# Fitting a nanobody to the helices of YhcO

A tryptophan sits among leucines and acidic side chains on a helical face of YhcO, an uncharacterized protein from Escherichia coli O157:H7. That face is our target, and the binder is a 121-residue nanobody.

Target sequence: MNIYTFDFDEIESQEDFYRDFSQTFGLAKDKVRDLDSLWDVLMNDVLPLPLEIEFVHLGEKTRRRFGALILLFDEAEEELEGHLRFNVRH

Starting nanobody: EVQLVESGGGLVQPGGSLTLSCAASGSISNIRIMAWYRQAPGKKRELVAGITRGGKTEYMDSVKGRFTISRDNAKNSVYLQMNSLRAEDTAVYYCTAQVLPRGKVVTGTYWGQGTLVTVSS

Structure prediction before any mutation:
């Protein structure tokens, strides 16, 4: 299972995350542009499952800023029955 | 068509409590994430609390321990119990839901019209 790490010391906005996510998985420009389009990508066999998404350096203020993104990955892990794993590290 | 309707806002003194409610209705196949956002005058809209279908939650730091989000999946409803209210909690509170409408294959995020919470002496 490959682990894909996103460093929130380097990610300051949701747009930064979408850009980094798209680059990581070789996705076309603007395929992931908001929470709804990200969900579509996670569900539609676009990514090389099984895999793990890891957020690192997610401090309390950053966690608040990205709370909706965290919830989306938590929901996706549940929906995909663990074929996508999601972990948050400090 | 999918609609979210909030209720339970009002005027309350500091230290008081309110319960916000939100029901999703319309042609719905599934609801995933439900959440409460708030927006104070002149400020950006911010996530207050969110809950997955399976019950995992996230809270903003300033409300943790004071607010409790819950949901009733059978009623397509989400609730925010707000205790120990402070003046800084004054805002319009918006319900959101990530919904798969009936006959669609792509989810969308839907927003209610908002309910005002005022915390003042």
């Amino acid at each position: 299972m490959n682990i894909y790490t996103f460093d929130f010391d380097e990610i300051e906005s949701q747009e930064d995350f979408y850009r980094d996510f798209s680059q990581t998985f070789g996705l076309a420009k603007d395929k992931v542009r908001d929470l709804d389009s990200l969900w579509d990508v996670l569900m539609n066999d676009v990514l090389p499952l099984p895999l793990e998404i890891e957020f690192v350096h997610l401090g309390e203020k950053t966690r608040r800023r990205f709370g909706a993104l965290i919830l989306l990955f938590d929901e996706a892990e549940e929906e995909l029955e663990g074929h996508l794993r999601f972990n948050v590290r400090h | 068509e999918v609609q979210l309707v909030e209720s339970g806002g009002g005027l309350v003194q500091p230290g008081g409590s309110l319960t916000l409610s939100c029901a999703a209705s319309g042609s719905i196949s599934n609801i995933r994430i439900m959440a409460w956002y708030r927006q104070a005058p002149g400020k950006k809209r911010e996530l207050v609390a969110g809950i997955t279908r399976g019950g995992k939650t996230e809270y903003m730091d300033s409300v943790k321990g004071r607010f409790t989000i819950s949901r009733d999946n059978a009623k397509n409803s989400v609730y925010l119990q707000m205790n120990s209210l402070r003046a800084e909690d004054t805002a319009v509170y918006y319900c959101t839901a990530q919904v798969l409408p009936r006959g669609k294959v792509v989810t969308g995020t839907y927003w209610g019209q908002g309910t005002l919470v005022t915390v003042s002496s």

All structures and binding outcomes here are computed rather than measured. Numbering runs sequentially along each chain, without an antibody scheme. Each candidate adds script-chosen mutations to the reference, the best design so far. Mutations always fall in the nanobody's binding loops, CDR1 to CDR3, and residues are the nanobody's unless identified as the target's.

## 1. Q98E/G108K/T109N

Is Q98E/G108K/T109N likely to hurt the interaction? No, predicted binding stays about the same, and the starting design remains the reference. In its CDR3, Q98 and G108 only graze the region around target D36, while T109 hydrogen-bonds to that aspartate. The candidate cannot be placed reliably, so what its new charges do is unknown.

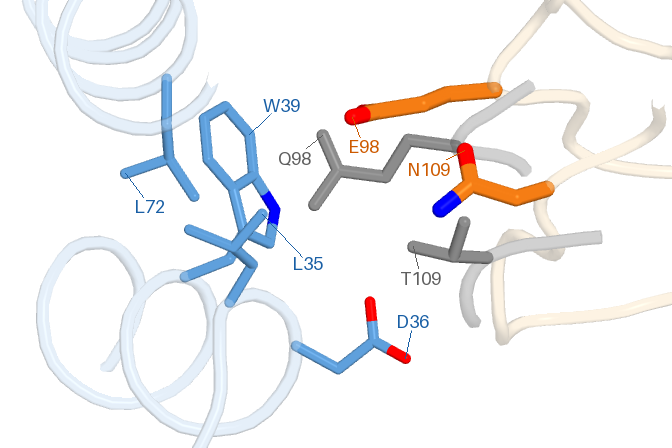
Q98E and T109N beside target L35, D36, W39 and L72, with old side chains gray, new ones orange and target residues blue. The close-ups each come from a single predicted structure, whose polar contacts are dashed; the text follows the consensus of the predictions, so the two can differ.

## 2. R32W/T107V/T109N

Is R32W/T107V/T109N a stronger or weaker binder than the reference? Weaker, by prediction. In CDR1, R32 lies against target W39 and E75 and forms a salt bridge with target E79. Tryptophan cannot supply that charge, but with an uncertain pose and simultaneous CDR3 mutations, the cause stays open.

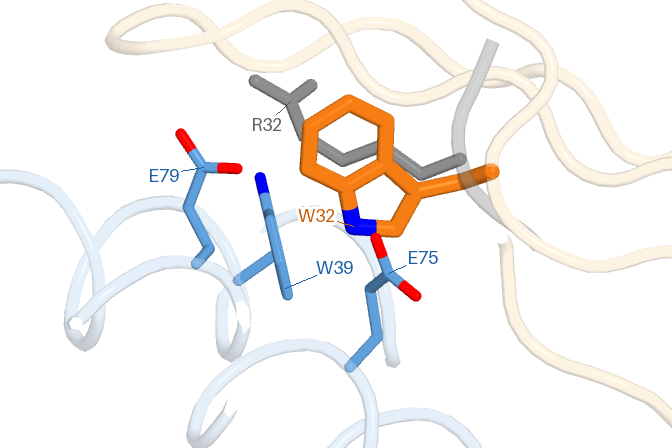
R32W near target W39, E75 and E79.

## 3. G54A/Q98M/T107V

Where does G54A/Q98M/T107V belong: stronger, weaker or unchanged? It is predicted to be much stronger, and becomes the reference. In CDR3, glancing contacts turn into real packing: M98 rests on target L35 and W39, and V107 on target D36 and W39. The V107 backbone also hydrogen-bonds to target D40, which V106 now touches.

In CDR2, A54 trades a backbone hydrogen bond to target E78 for packing, and K56 loses its salt bridge to target E77. Covering the tryptophan with nonpolar side chains plausibly drives the gain, though no mutation is tested alone.

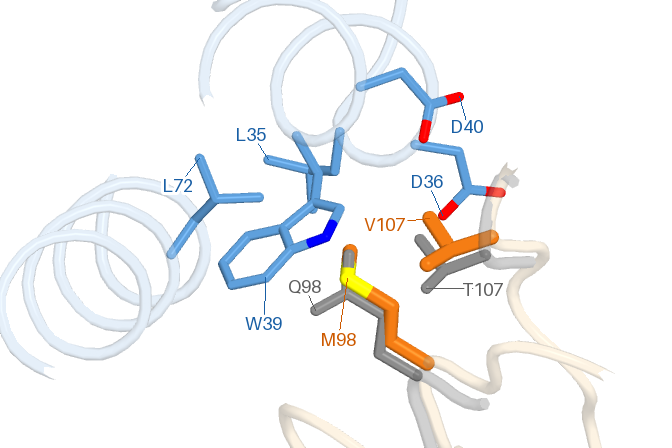
Q98M and T107V with target L35, D36, W39, D40 and L72.

## 4. A54Y/K56H/V107Y

Is A54Y/K56H/V107Y worth pursuing? No, it is expected to bind worse. Y54 and H56 make hydrogen bonds to target E79 and E78 respectively, but K56's salt bridge with target D74 disappears. Y107 keeps contact with target W39 while losing target D36 and the backbone bond to D40. The new CDR2 contacts apparently cannot repay those losses.

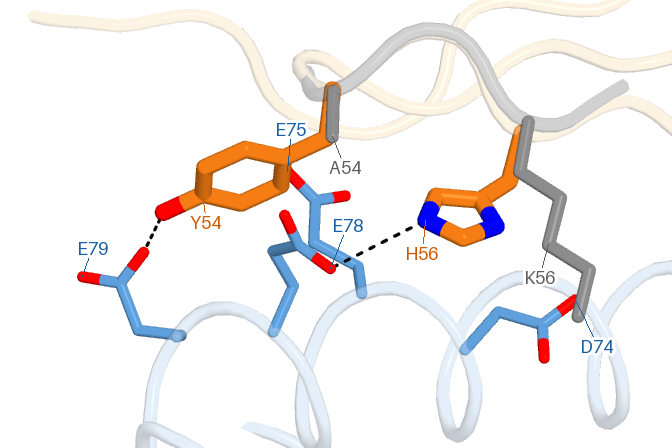
K56H and A54Y with target D74, E75, E78 and E79.

## 5. R53N/V106Y/V107L

Would R53N/V106Y/V107L hurt the interaction? Yes, the prediction is that it does. N53 preserves the backbone bond to target E75, and Y106 still meets target D40. L107, like tyrosine before it, holds target W39 but gives up D36 and D40, while M98 leaves target L35. Position 107 may have little room for anything larger than valine.

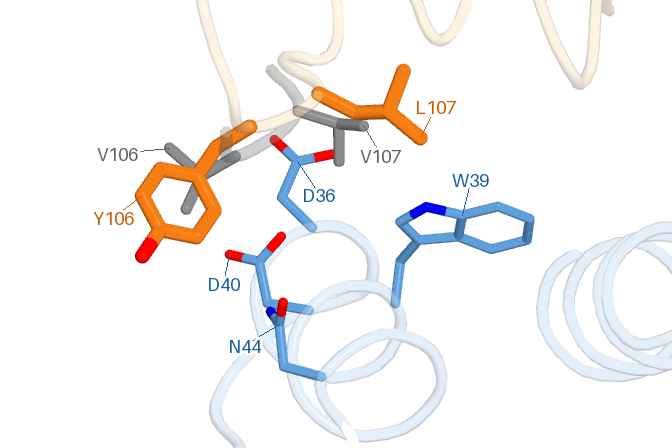
V107L and V106Y near target D36, W39, D40 and N44.

## 6. K56H/M98V/V106A

Does K56H/M98V/V106A bind more strongly or more weakly? Far more weakly, as modelled, and with no dependable pose. Mostly neutral histidine replaces the lysine paired with target D74, and shorter side chains replace those reaching target L35, W39 and D40. Lost charge and lost reach are both reasonable suspects.

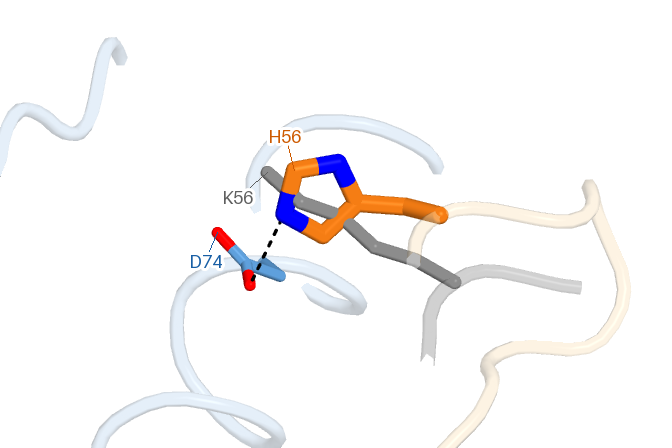
K56H beside target D74.

## 7. R32K/K56R/G108S

Which bin fits R32K/K56R/G108S: stronger, weaker or no change? Stronger in the computation, making it the new reference. K32 retains the packing on target W39 and E75 and the bridge to E79. R56 still pairs with target D74, and S108 only brushes target D36. These nearly unchanged contacts do not explain the gain.

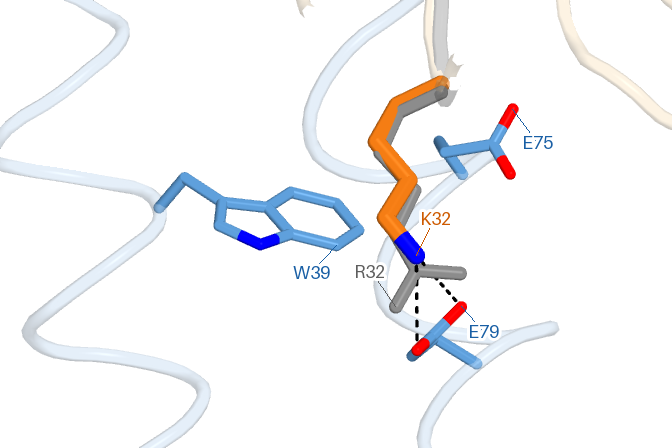
R32K with target W39, E75 and E79.

## 8. K32H/V99I/V105T

Does K32H/V99I/V105T deserve a follow-up? No, predicted binding is much worse. The candidate removes the lysine bridging to target E79 and alters CDR3 positions that have little or no contact with the target. Its placement is too uncertain to tell whether charge, loop shape or something else is responsible.

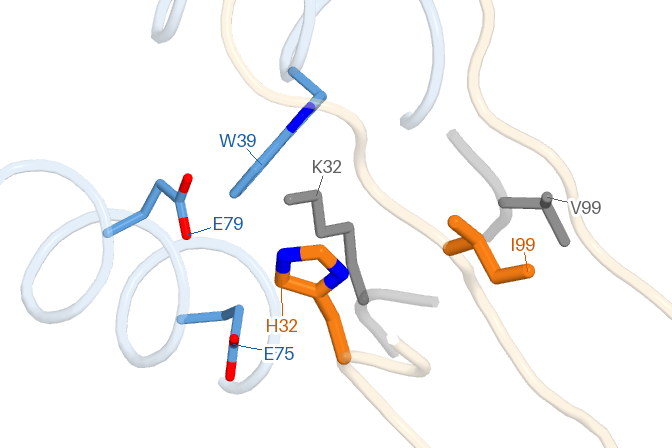
K32H and V99I, shown with target W39, E75 and E79.

## 9. E58Q/M98Y/V106H

Is E58Q/M98Y/V106H likely to harm binding? Yes, a large loss is predicted. In CDR2, Q58 stays against target I70 and L71 and relieves a like-charge encounter with D74, but forfeits the salt bridge to target R63. Y98 exchanges target W39 for L72. Although H106 hydrogen-bonds to target D40, V107 loses its hold on target D36 and D40, suggesting that CDR3 sits less snugly.

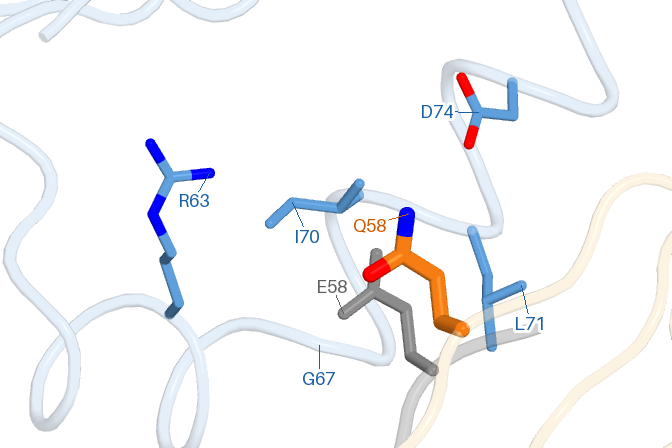
E58Q among target R63, G67, I70, L71 and D74.

## 10. R56N/V106K/T109F

Is R56N/V106K/T109F stronger or weaker than the reference? Much weaker, computationally. N56 loses the salt bridge to target D74. F109 packs against target L35, D36 and L72, but the hydrogen bonds T109 made to that aspartate are gone. A new bridge from K106 to target D40 seems poor compensation.

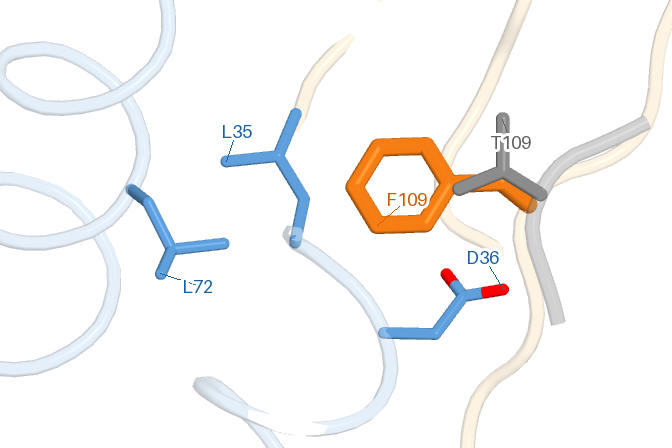
T109F beside target L35, D36 and L72.

## 11. K32I/Y59D/M98W

How should we sort K32I/Y59D/M98W: stronger, weaker or unchanged? Its predicted binding is far weaker. I32 keeps its packing but cannot pair with target E79, and CDR2 position 59 makes no lasting contact either way. W98 repeats tyrosine's pattern, moving from target W39 to L72 as V107 releases target D36 and D40. A bulky ring here may displace the loop.

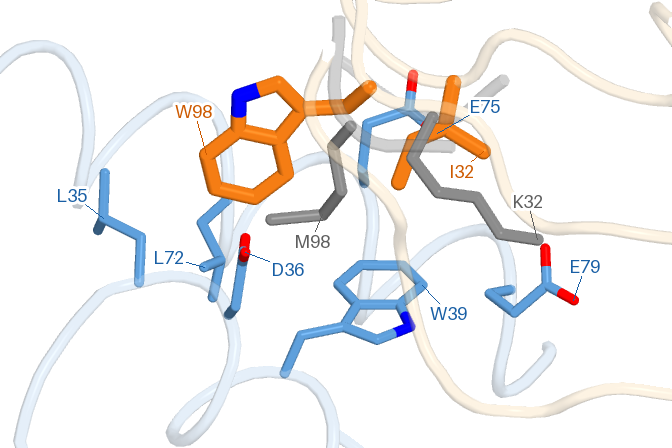
K32I and M98W with target L35, D36, W39, L72, E75 and E79.

## 12. N30S/K32R/R53S

Is N30S/K32R/R53S worth taking further? Not for binding, which is predicted to be about level, so the reference stays. CDR1 position 30 remains off the interface, and R32 reproduces lysine's contacts. S53 replaces a salt bridge to target E79 with a side-chain hydrogen bond to target E75, perhaps an even trade.

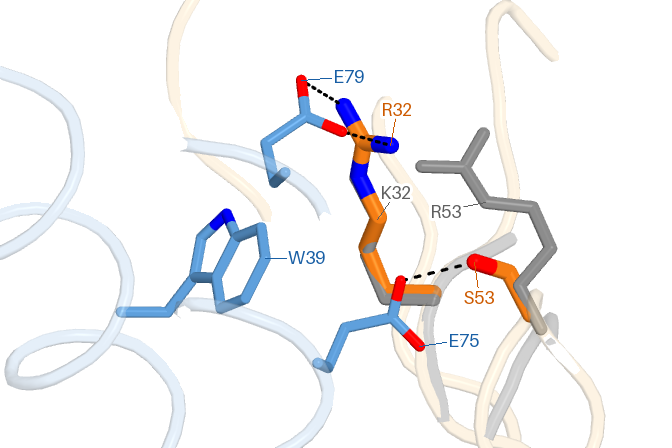
K32R and R53S near target W39, E75 and E79.

## 13. K32H/R53T/V106S

Should we expect K32H/R53T/V106S to hurt? No, it is predicted to help, and becomes the reference. H32 lies against target W39 and E75, while T53 keeps the backbone bond to that glutamate and adds one through its hydroxyl. S106 merely skims target D40.

The salt bridges to target E79 vanish, so they appear dispensable. Histidine at 32 also appears in candidate 8, which suggests that its effect depends on the mutations accompanying it.

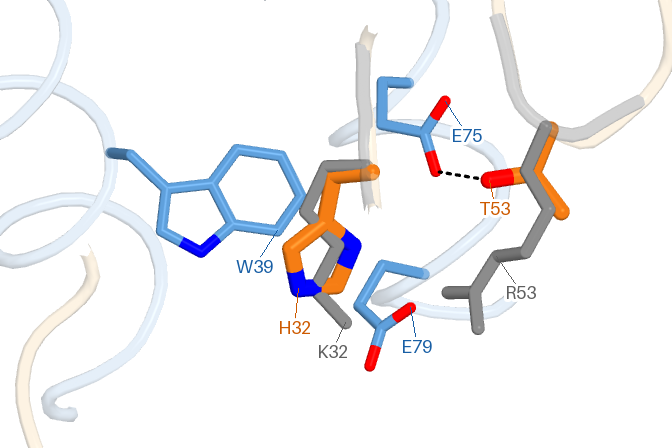
K32H and R53T with target W39, E75 and E79.

## 14. R56Y/S106Y/T109Y

Does R56Y/S106Y/T109Y strengthen or weaken binding? It weakens it sharply, by prediction. R56 now bridges to target D74 and E77, and Y56 gives up those pairings while gaining a hydrogen bond to target R63. Y109 loses the side-chain bond to target D36. Y106 settles on target D40, but V107 loses its backbone bond there. Added bulk seems no substitute for these polar contacts.

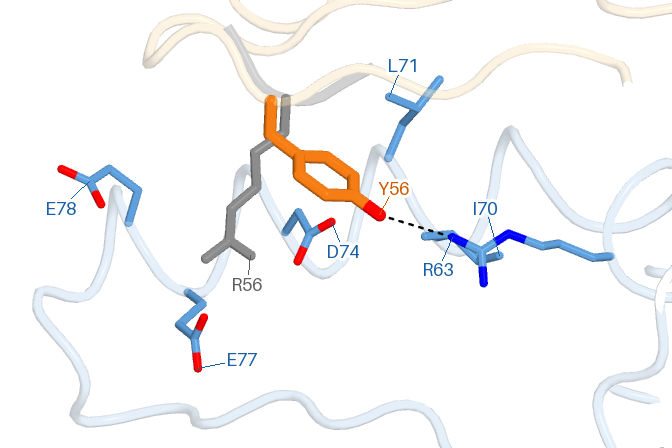
R56Y among target R63, I70, L71, D74, E77 and E78.

## 15. H32R/E58M/S106N

Is H32R/E58M/S106N a gain, a loss or no change? A large predicted loss. R32 forms salt bridges with target E75 and E79, and N106 hardly engages. M58 spreads across target R63, G67, I70 and L71 but cannot pair with the arginine, which framework D61 takes up instead. I33, T52 and M98 all lose some packing, hinting that the whole binder shifts.

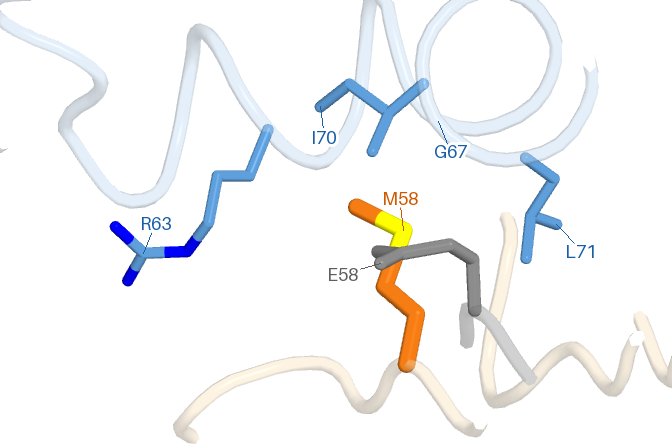
E58M beside target R63, G67, I70 and L71.

## 16. T53H/A54N/S106R

Does T53H/A54N/S106R merit pursuing? Not for affinity, which is computed to be about the same, so the reference holds. H53 loses the side-chain bond to target E75, N54 adds a backbone bond to target E78, and R106 leans on target D40. These changes may simply cancel.

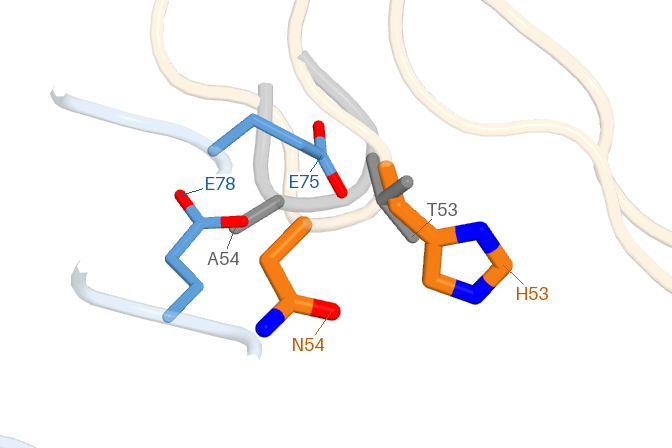
T53H and A54N with target E75 and E78.

## 17. H32R/T53R/S106V

Will H32R/T53R/S106V hurt the interaction? Yes, predicted binding falls. Restoring these starting residues gives R32 salt bridges to target E75 and E79 and returns V106 to target D40. However, target E75 loses T53's hydroxyl bond and its packing with I33. A close fit around this glutamate may matter more than extra positive charge.

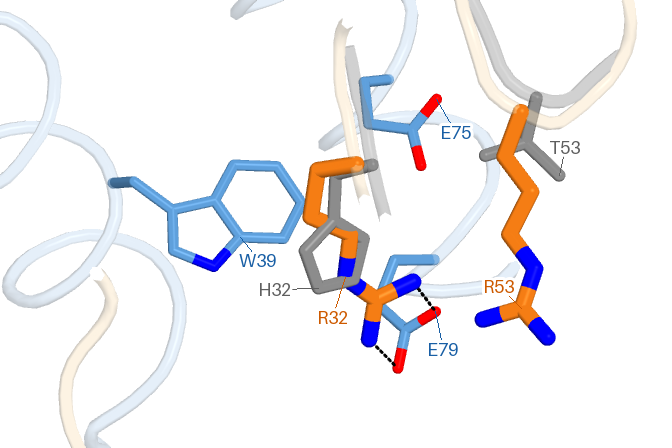
H32R and T53R near target W39, E75 and E79.

## 18. I33V/E58F/M98V

Is I33V/E58F/M98V a stronger or weaker binder? Far weaker in the prediction, with no trustworthy pose. The mutations shorten CDR1's I33, which covers target L71, L72 and E75, remove E58's pairing with target R63, and trim M98 beside target W39. Any of these could contribute.

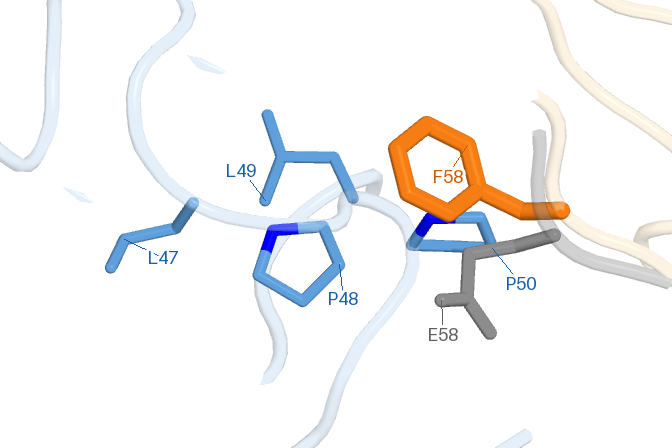
E58F, with the old binder laid onto the new pose, shown with target L47, P48, L49 and P50.

## What this target wants

The best design is candidate 13, which carries R32H/R53T/G54A/K56R/Q98M/V106S/T107V/G108S and is predicted to bind far better than the start.

Final nanobody: EVQLVESGGGLVQPGGSLTLSCAASGSISNIHIMAWYRQAPGKKRELVAGITTAGRTEYMDSVKGRFTISRDNAKNSVYLQMNSLRAEDTAVYYCTAMVLPRGKVSVSTYWGQGTLVTVSS

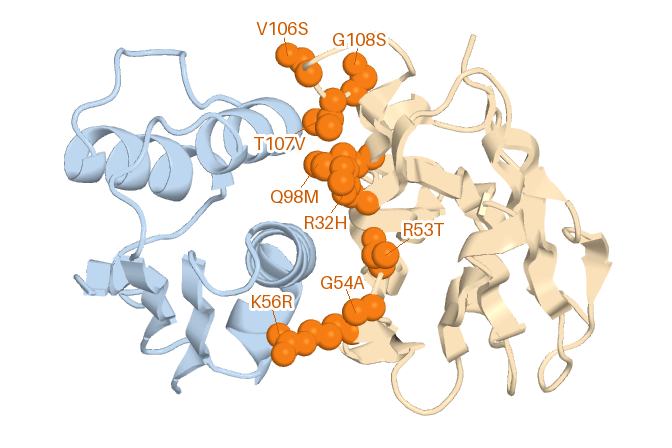
The final complex, with the target pale blue, the nanobody pale orange and side chains that differ from the start as orange spheres.

Because mutations arrive in groups, preferences at single positions are inferences. Around target W39, the predictions favor moderately sized nonpolar side chains: flexible methionine at 98 and compact valine at 107, whose backbone reaches target D40. Threonine at 109 supplies hydrogen bonds to target D36.

Around target E75, they favor packing from H32 and I33 and a small hydroxyl side chain at 53. Charge appears most useful in specific places: positive at 56, facing target D74 and E77, and negative at 58, facing target R63. Framework E46 also pairs with target R64, though it is never varied. Positions 54 and 106 look more forgiving.

The predictions argue against aromatic rings at 98, 107 or 109, shortening 98 to valine, and removing the charge at 56 or 58. Acidic as this surface is, they also give no reason to add arginines simply to collect salt bridges with target E79.